Fitting a helical minibinder to a WXG100 protein

The site on this target, a WXG100 family type VII secretion protein from Nocardioides, is a long stretch of helices where oily side chains lie among polar and charged ones. A binder has to cover the oily surface while compensating any polar group it cuts off from water. All structures and binding effects here come from computer prediction, not from experiment.

The target: MAFVGMSPEAIRQVATGLSNNAESLNSVITTVESAIQEAEANWKGLDSTNFVNDWSGQHKVTLQTATDAISQLSQSANQQADQQETTSNA

The starting binder, 90 residues long: DKKKKKRALKKLLKVPKKAKKLLKSVMKEIKIFEKIIEDRGAHDVGGPAIPAKIKKPAKLIKRVIKIIFRPFLKIIKKIKEEEAEDEEDD

Predicted complex (target, then binder):
Amino acid sequence: MAFVGMSPEAIRQVATGLSNNAESLNSVITTVESAIQEAEANWKGLDSTNFVNDWSGQHKVTLQTATDAISQLSQSANQQADQQETTSNA
Amino acid sequence: DKKKKKRALKKLLKVPKKAKKLLKSVMKEIKIFEKIIEDRGAHDVGGPAIPAKIKKPAKLIKRVIKIIFRPFLKIIKKIKEEEAEDEEDD
């Protein structure tokens, strides 16, 4: 089979990989939350307090935004695959 | 106390490692998707504005991972320094 232009199957494989990566990024968020919970009462000092505040007020949201961006990119890849199939039929 | 601090540190150490693997995987999938779109552009004229949908998330993901690495490496270093000082005070 000659590879000519965009294969819908190849694009959908990209979409699946991106979706799996979005889940992996969400797992990173969960790992950080678990670490903060485990250390919260035992971390001492201003640096630890600042890290927890920066995480809850800024970094968590930034990571969630990246997760959403990866998920949207996965959806775009699937939409591109759908368009490719529709164009081929037309 | 000390055990909980070490367990939290161990979890935080996993975050940069997981983020690095995730970054490599996402950038690989983005590059594959970009190449598929470029090959389509070589055969088709006037496709959708897919490159902008790909480049914006790619830039966001790169920026987010820098944010994760810097604060996490900084707090990990501080925790390790505090653990060493506490052990010396015996």

Each candidate is built from the best design so far and compared with it. Edited residues are always the binder's, and the residues they touch are the target's.

Q: Binder Ala8 rests on target Ala39, and binder Val26 on target Asn21 and Ile70. True or false: Ala8 to Leu with Val26 to Asn weakens binding.

A: True, predicted binding is weaker, and no reliable bound arrangement emerges. Leucine may crowd a small space, or asparagine may sit poorly against oily Ile70.

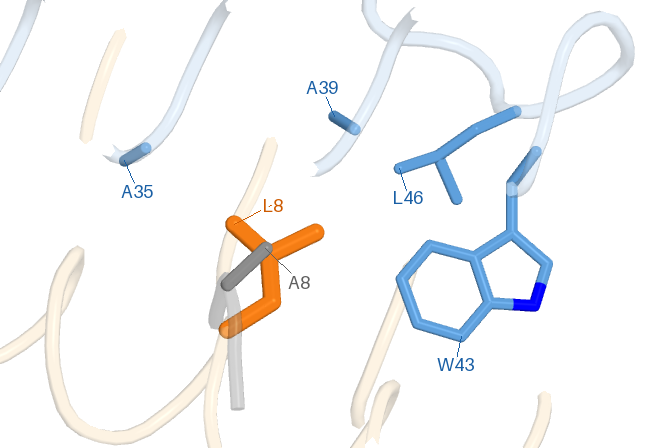
Ala8 to Leu, with the old side chain gray, the new one orange, and target Ala35, Ala39, Trp43 and Leu46 blue. In every panel, a dashed line is a polar contact in that particular model; some don't hold up in repeat predictions, and the text doesn't count them.

Q: Ile61, in the binder's second helix, leans on Ile70. Is Ile61 to Leu expected to increase affinity?

A: No, a decrease is expected. Leucine only grazes Leu25 and Ala66, and contacts elsewhere with target Trp43 and Leu73 disappear. The two side chains are the same size, so branching probably matters.

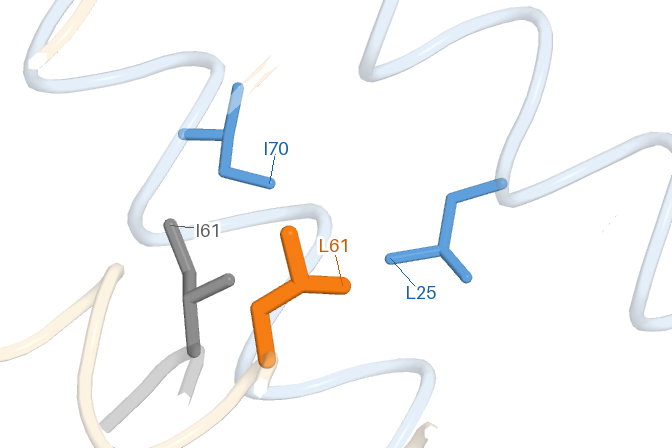
Ile61 to Leu beside target Leu25 and Ile70.

Q: In the first helix, Leu12 touches Ala35 and Trp43, while Phe33 covers Val14, Leu73, Ala77 and Gln80. Would binding suffer with Leu12 to Met and Phe33 to Met?

A: No, it is predicted to hold steady, and neither edit is kept. Met12 touches Ala35 and Ala39, and Met33 retains Val14 and Ala77. Flexible, oily methionine seems a passable substitute.

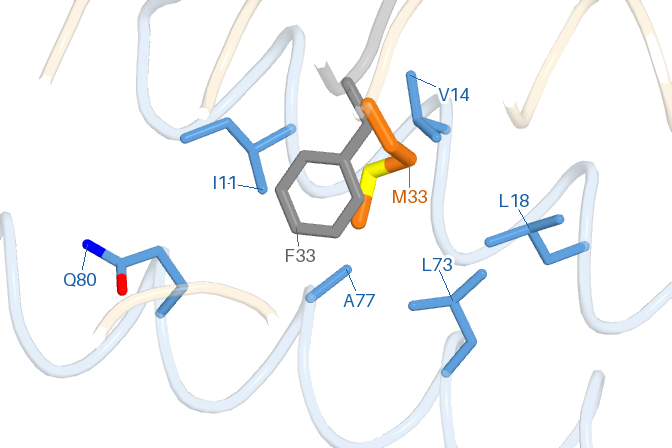
Phe33 to Met near target Val14, Leu73, Ala77 and Gln80.

Q: Phe33 covers that same patch, and Val64 sits against Thr62, Leu63 and Ala66. True or false: Phe33 to Ile with Val64 to Tyr loosens binding.

A: True, modelled binding is looser, and the binder's placement becomes uncertain. Isoleucine may lack reach, or tyrosine may be too bulky.

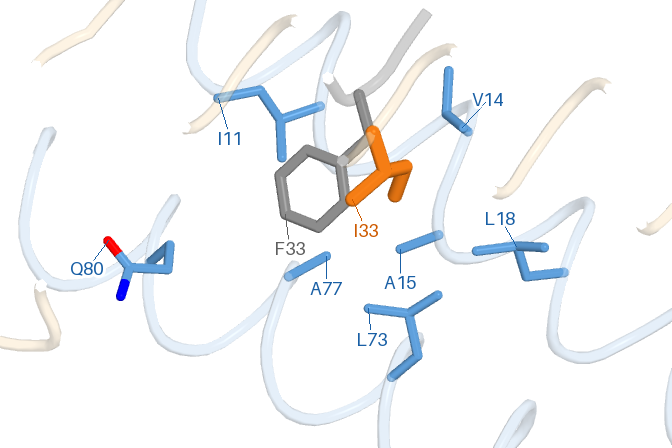
Phe33 to Ile near target Val14, Leu73, Ala77 and Gln80.

Q: Ile54, in the second helix, meets Leu73. Should Ile54 to Asn raise affinity?

A: No, predicted affinity falls. Asn54 still meets Leu73, but an amide is probably a poor partner for a side chain that offers no hydrogen bonds.

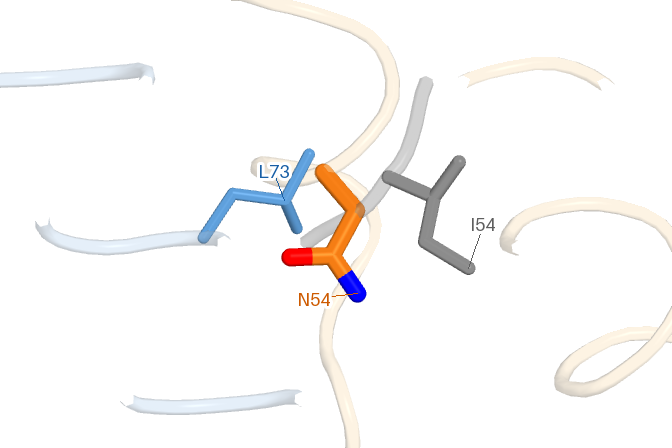
Ile54 to Asn beside target Leu73.

Q: Ser25 hydrogen-bonds to Asn21, and Ile54 touches Leu73. Would Ser25 to His with Ile54 to Val hurt binding?

A: No, computed binding is about level, and the starting design stays. His25 makes a backbone hydrogen bond with Asn21. Val54 still touches Leu73, plausibly preserving the oily match that asparagine lacks.

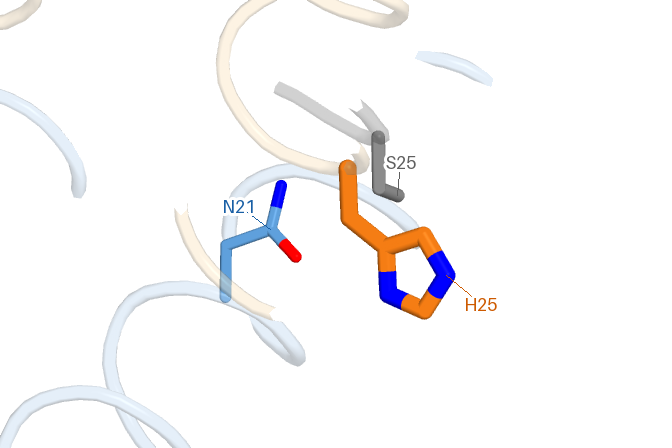
Ser25 to His beside target Asn21.

Q: Arg40 lies against Met6 and hydrogen-bonds to Gln80. True or false: Arg40 to Asn weakens binding.

A: False, predicted binding is roughly equal, and the edit is not kept. Asn40 touches Gly5 and Met6 and hydrogen-bonds to the Met6 backbone, apparently an even trade.

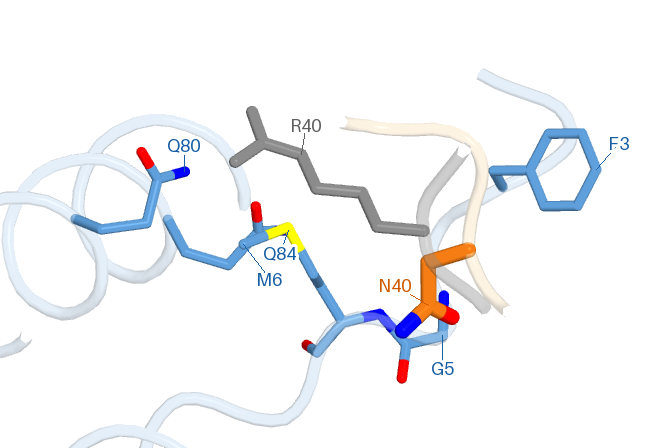
Arg40 to Asn near target Gly5, Met6 and Gln80.

Q: Arg7, early in the first helix, forms a salt bridge with Glu38. Is Arg7 to Lys expected to increase affinity?

A: No, a decrease is expected. Lysine keeps the bridge and also rests against Glu38, so the contacts do not explain the loss.

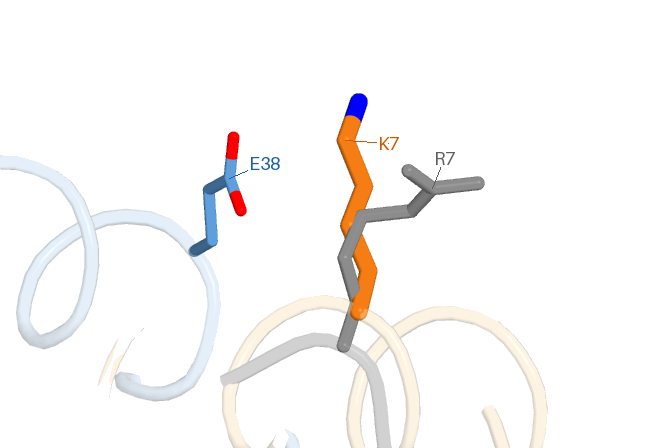
Arg7 to Lys beside target Glu38.

Q: In the second helix, Pro57 skims Ala69, while Phe72 nestles among Val32, Phe51 and Trp55. Would binding suffer with Pro57 to Tyr and Phe72 to Met?

A: Yes, it suffers in the prediction, which gives no dependable view of the contacts. Tyrosine may be too large for its spot, but either edit could be responsible.

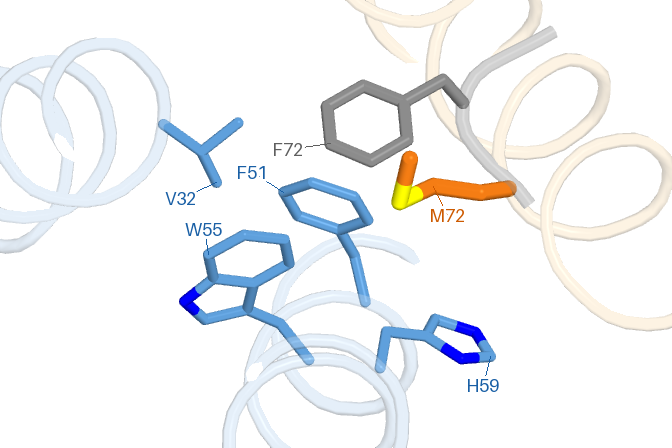
Phe72 to Met near target Val32, Phe51, Trp55 and His59.

Q: Lys4 brushes Glu38 and Asn42, and Ser25 hydrogen-bonds to Asn21. True or false: Lys4 to Thr with Ser25 to Tyr loosens binding.

A: True, predicted binding weakens, with no clear docking position. Losing a positive charge near Glu38 could contribute, as could forcing a long aromatic side chain against Asn21.

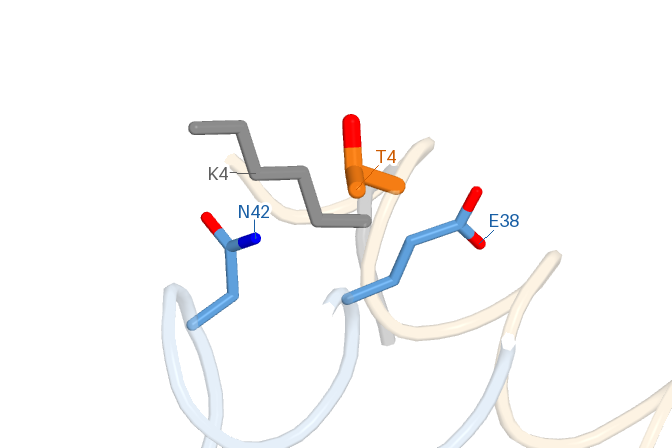
Lys4 to Thr near target Glu38 and Asn42.

Q: Glu29, in the first helix, lies over Gly17 and Leu18. Should Glu29 to Asn raise affinity?

A: Yes, an increase is expected, and this becomes the best design so far. Asn29 keeps both contacts and adds hydrogen bonds to Asn21 and the Gly17 backbone. Glycine leaves the target's backbone accessible, and a short, neutral amide likely suits that close approach better than a charged carboxylate.

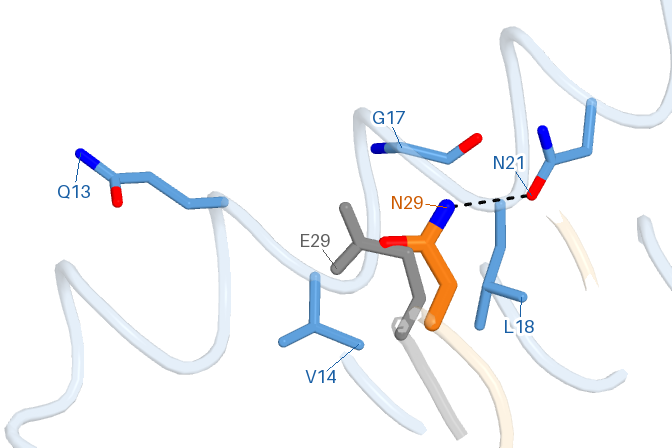
Glu29 to Asn near target Gly17, Leu18 and Asn21.

Q: Lys78 now only grazes Leu46 and Asp47 in a target loop. Would Lys78 to Phe hurt binding?

A: Yes, modelled binding declines. Phe78 settles against Asp47, but an oily ring is probably a worse neighbor for that acid than a positive charge is.

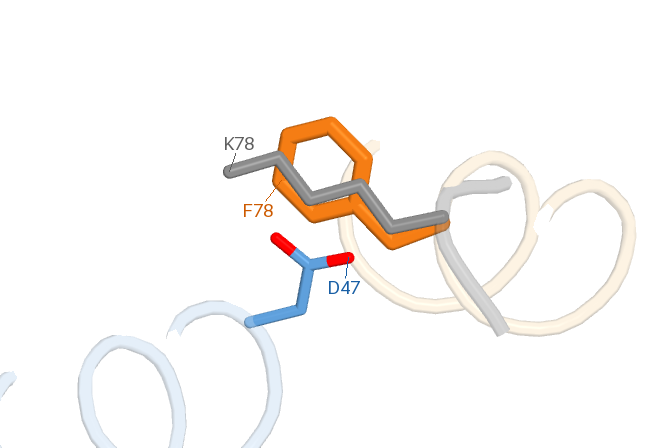
Lys78 to Phe beside target Asp47, with the old binder overlaid on the new pose.

Q: Leu12 touches Ala35 and Ala39, and Asn29 bonds to Gly17 and Asn21 while touching Leu18. True or false: Leu12 to Ile with Asn29 to Asp weakens binding.

A: True, predicted binding is far weaker, with no trustworthy placement. Charged aspartate cannot donate hydrogen bonds as asparagine does, a plausible cause, though isoleucine's branching may also interfere.

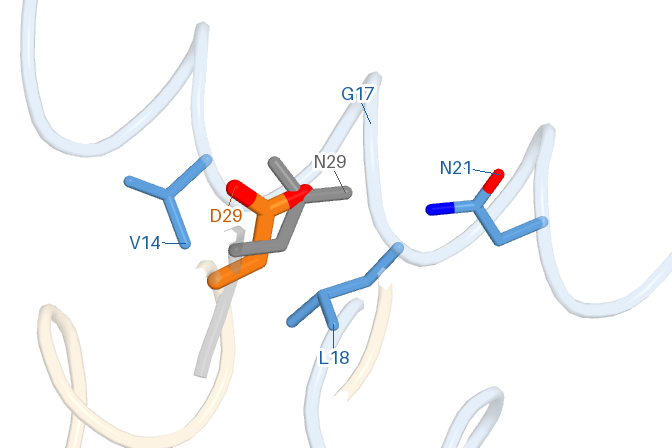
Asn29 to Asp near target Val14, Gly17, Leu18 and Asn21.

Q: Gly47, in the binder's loop, has no lasting contact with the target. Is Gly47 to Gln expected to increase affinity?

A: No, a decrease is expected. Gln47 finds no steady partner either. Distant contacts shift, with binder Ile68 leaving target Trp55, but they offer no clear explanation.

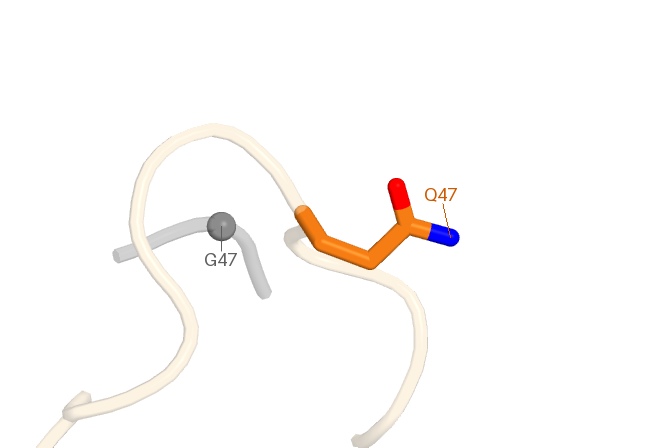
Gly47 to Gln, with no target residue near enough to draw.

Q: Phe33 now touches Leu73, Ser76, Ala77 and Gln80, and Phe72 touches Ile36 and Phe51. Would binding suffer with Phe33 to Trp and Phe72 to Gln?

A: No, it is predicted to hold steady, although the binder shifts, and neither edit is kept. Trp33 adds Val14, Leu18 and a hydrogen bond to Gln80, while Gln72 retains only Phe51. A gain and a loss may be cancelling.

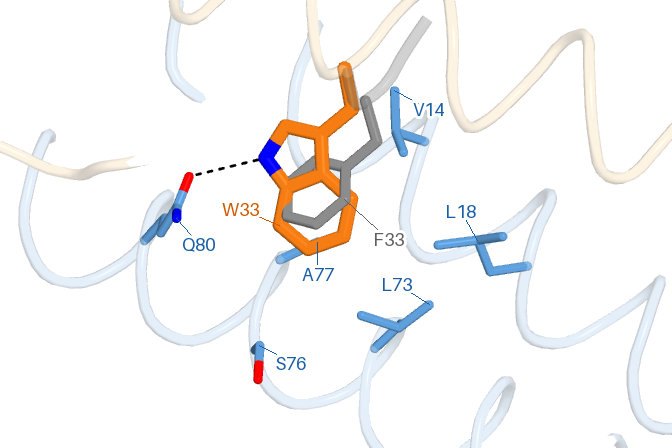
Phe33 to Trp near target Val14, Leu18, Leu73 and Gln80.

Q: The binder's Ile36 meets Met6 and Ile11, and its Ile68 meets Trp55 and Leu63. True or false: Ile36 to Val with Ile68 to Asn loosens binding.

A: True, computed binding is looser. Val36 keeps both partners. Asn68 touches Thr62 and Leu63 and hydrogen-bonds to His59, but leaves Trp55. That bond may not repay the lost oily contact, though the smaller valine could also cost something.

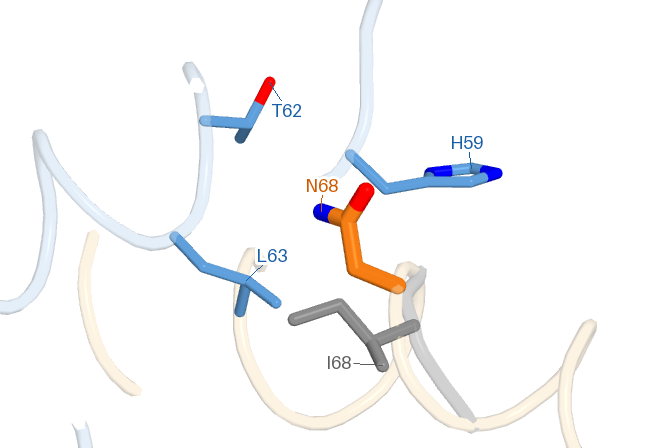
Ile68 to Asn near target His59, Thr62 and Leu63, with the old binder overlaid on the new pose.

Q: Gly47 has no steady partner, and Pro71, in the second helix, rests on Phe51. Should Gly47 to Gln with Pro71 to Glu raise affinity?

A: Yes, predicted affinity rises, and both edits are kept. Gln47 remains without a partner, Glu71 still rests on Phe51, and binder Pro57 gains target Ala66. Since Gly47 to Gln alone fares worse, Glu71 appears to make the difference, at least in this pairing. Removing proline may restore backbone hydrogen bonding and help the helix seat itself.

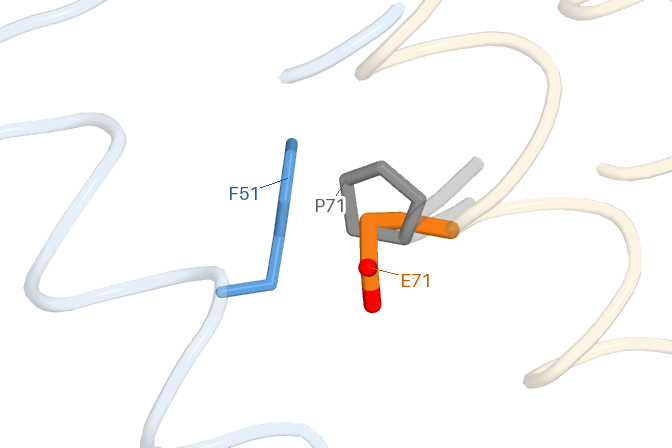
Pro71 to Glu beside target Phe51.

That candidate is the best overall, carrying Glu29 to Asn, Gly47 to Gln and Pro71 to Glu. It is predicted to bind far better than the start, with a confidently modelled interface.

The final binder: DKKKKKRALKKLLKVPKKAKKLLKSVMKNIKIFEKIIEDRGAHDVGQPAIPAKIKKPAKLIKRVIKIIFREFLKIIKKIKEEEAEDEEDD

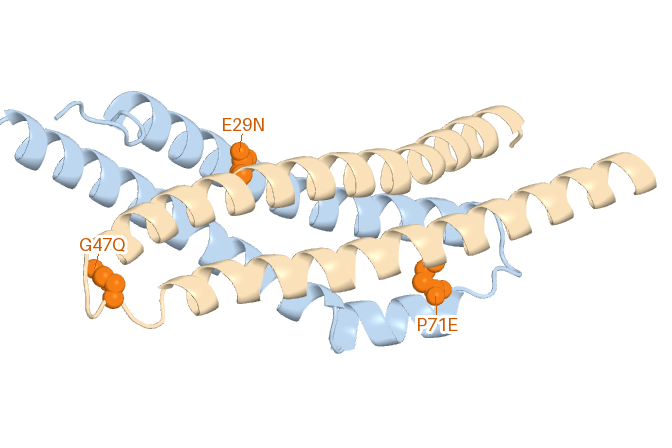
The final complex, with the target pale blue, the binder pale orange, and side chains that differ from the start as orange spheres.

For this target, the predictions favor a long oily face spread over two helices. Binder Ile54 covers target Leu73, Ile61 meets Ile70, Val64 meets Leu63, and Ile68 and Phe72 reach the aromatic Trp55 and Phe51, respectively. Binder position 33 seems to want a long or aromatic side chain against target Val14 and Ala77, though that evidence comes from paired edits.

Among the binder's polar positions, they favor a neutral amide at 29 facing target Gly17 and Asn21, a hydrogen-bonding neighbor at 25, arginine at 7, and glutamate over proline at 71. Binder Lys11 supplies a salt bridge to target Glu38, though no edit probes it. The predictions argue against asparagine at 54, leucine at 61 and phenylalanine at 78 and, less certainly, against negative charge at 29 or extra bulk at 8, 57 and 64.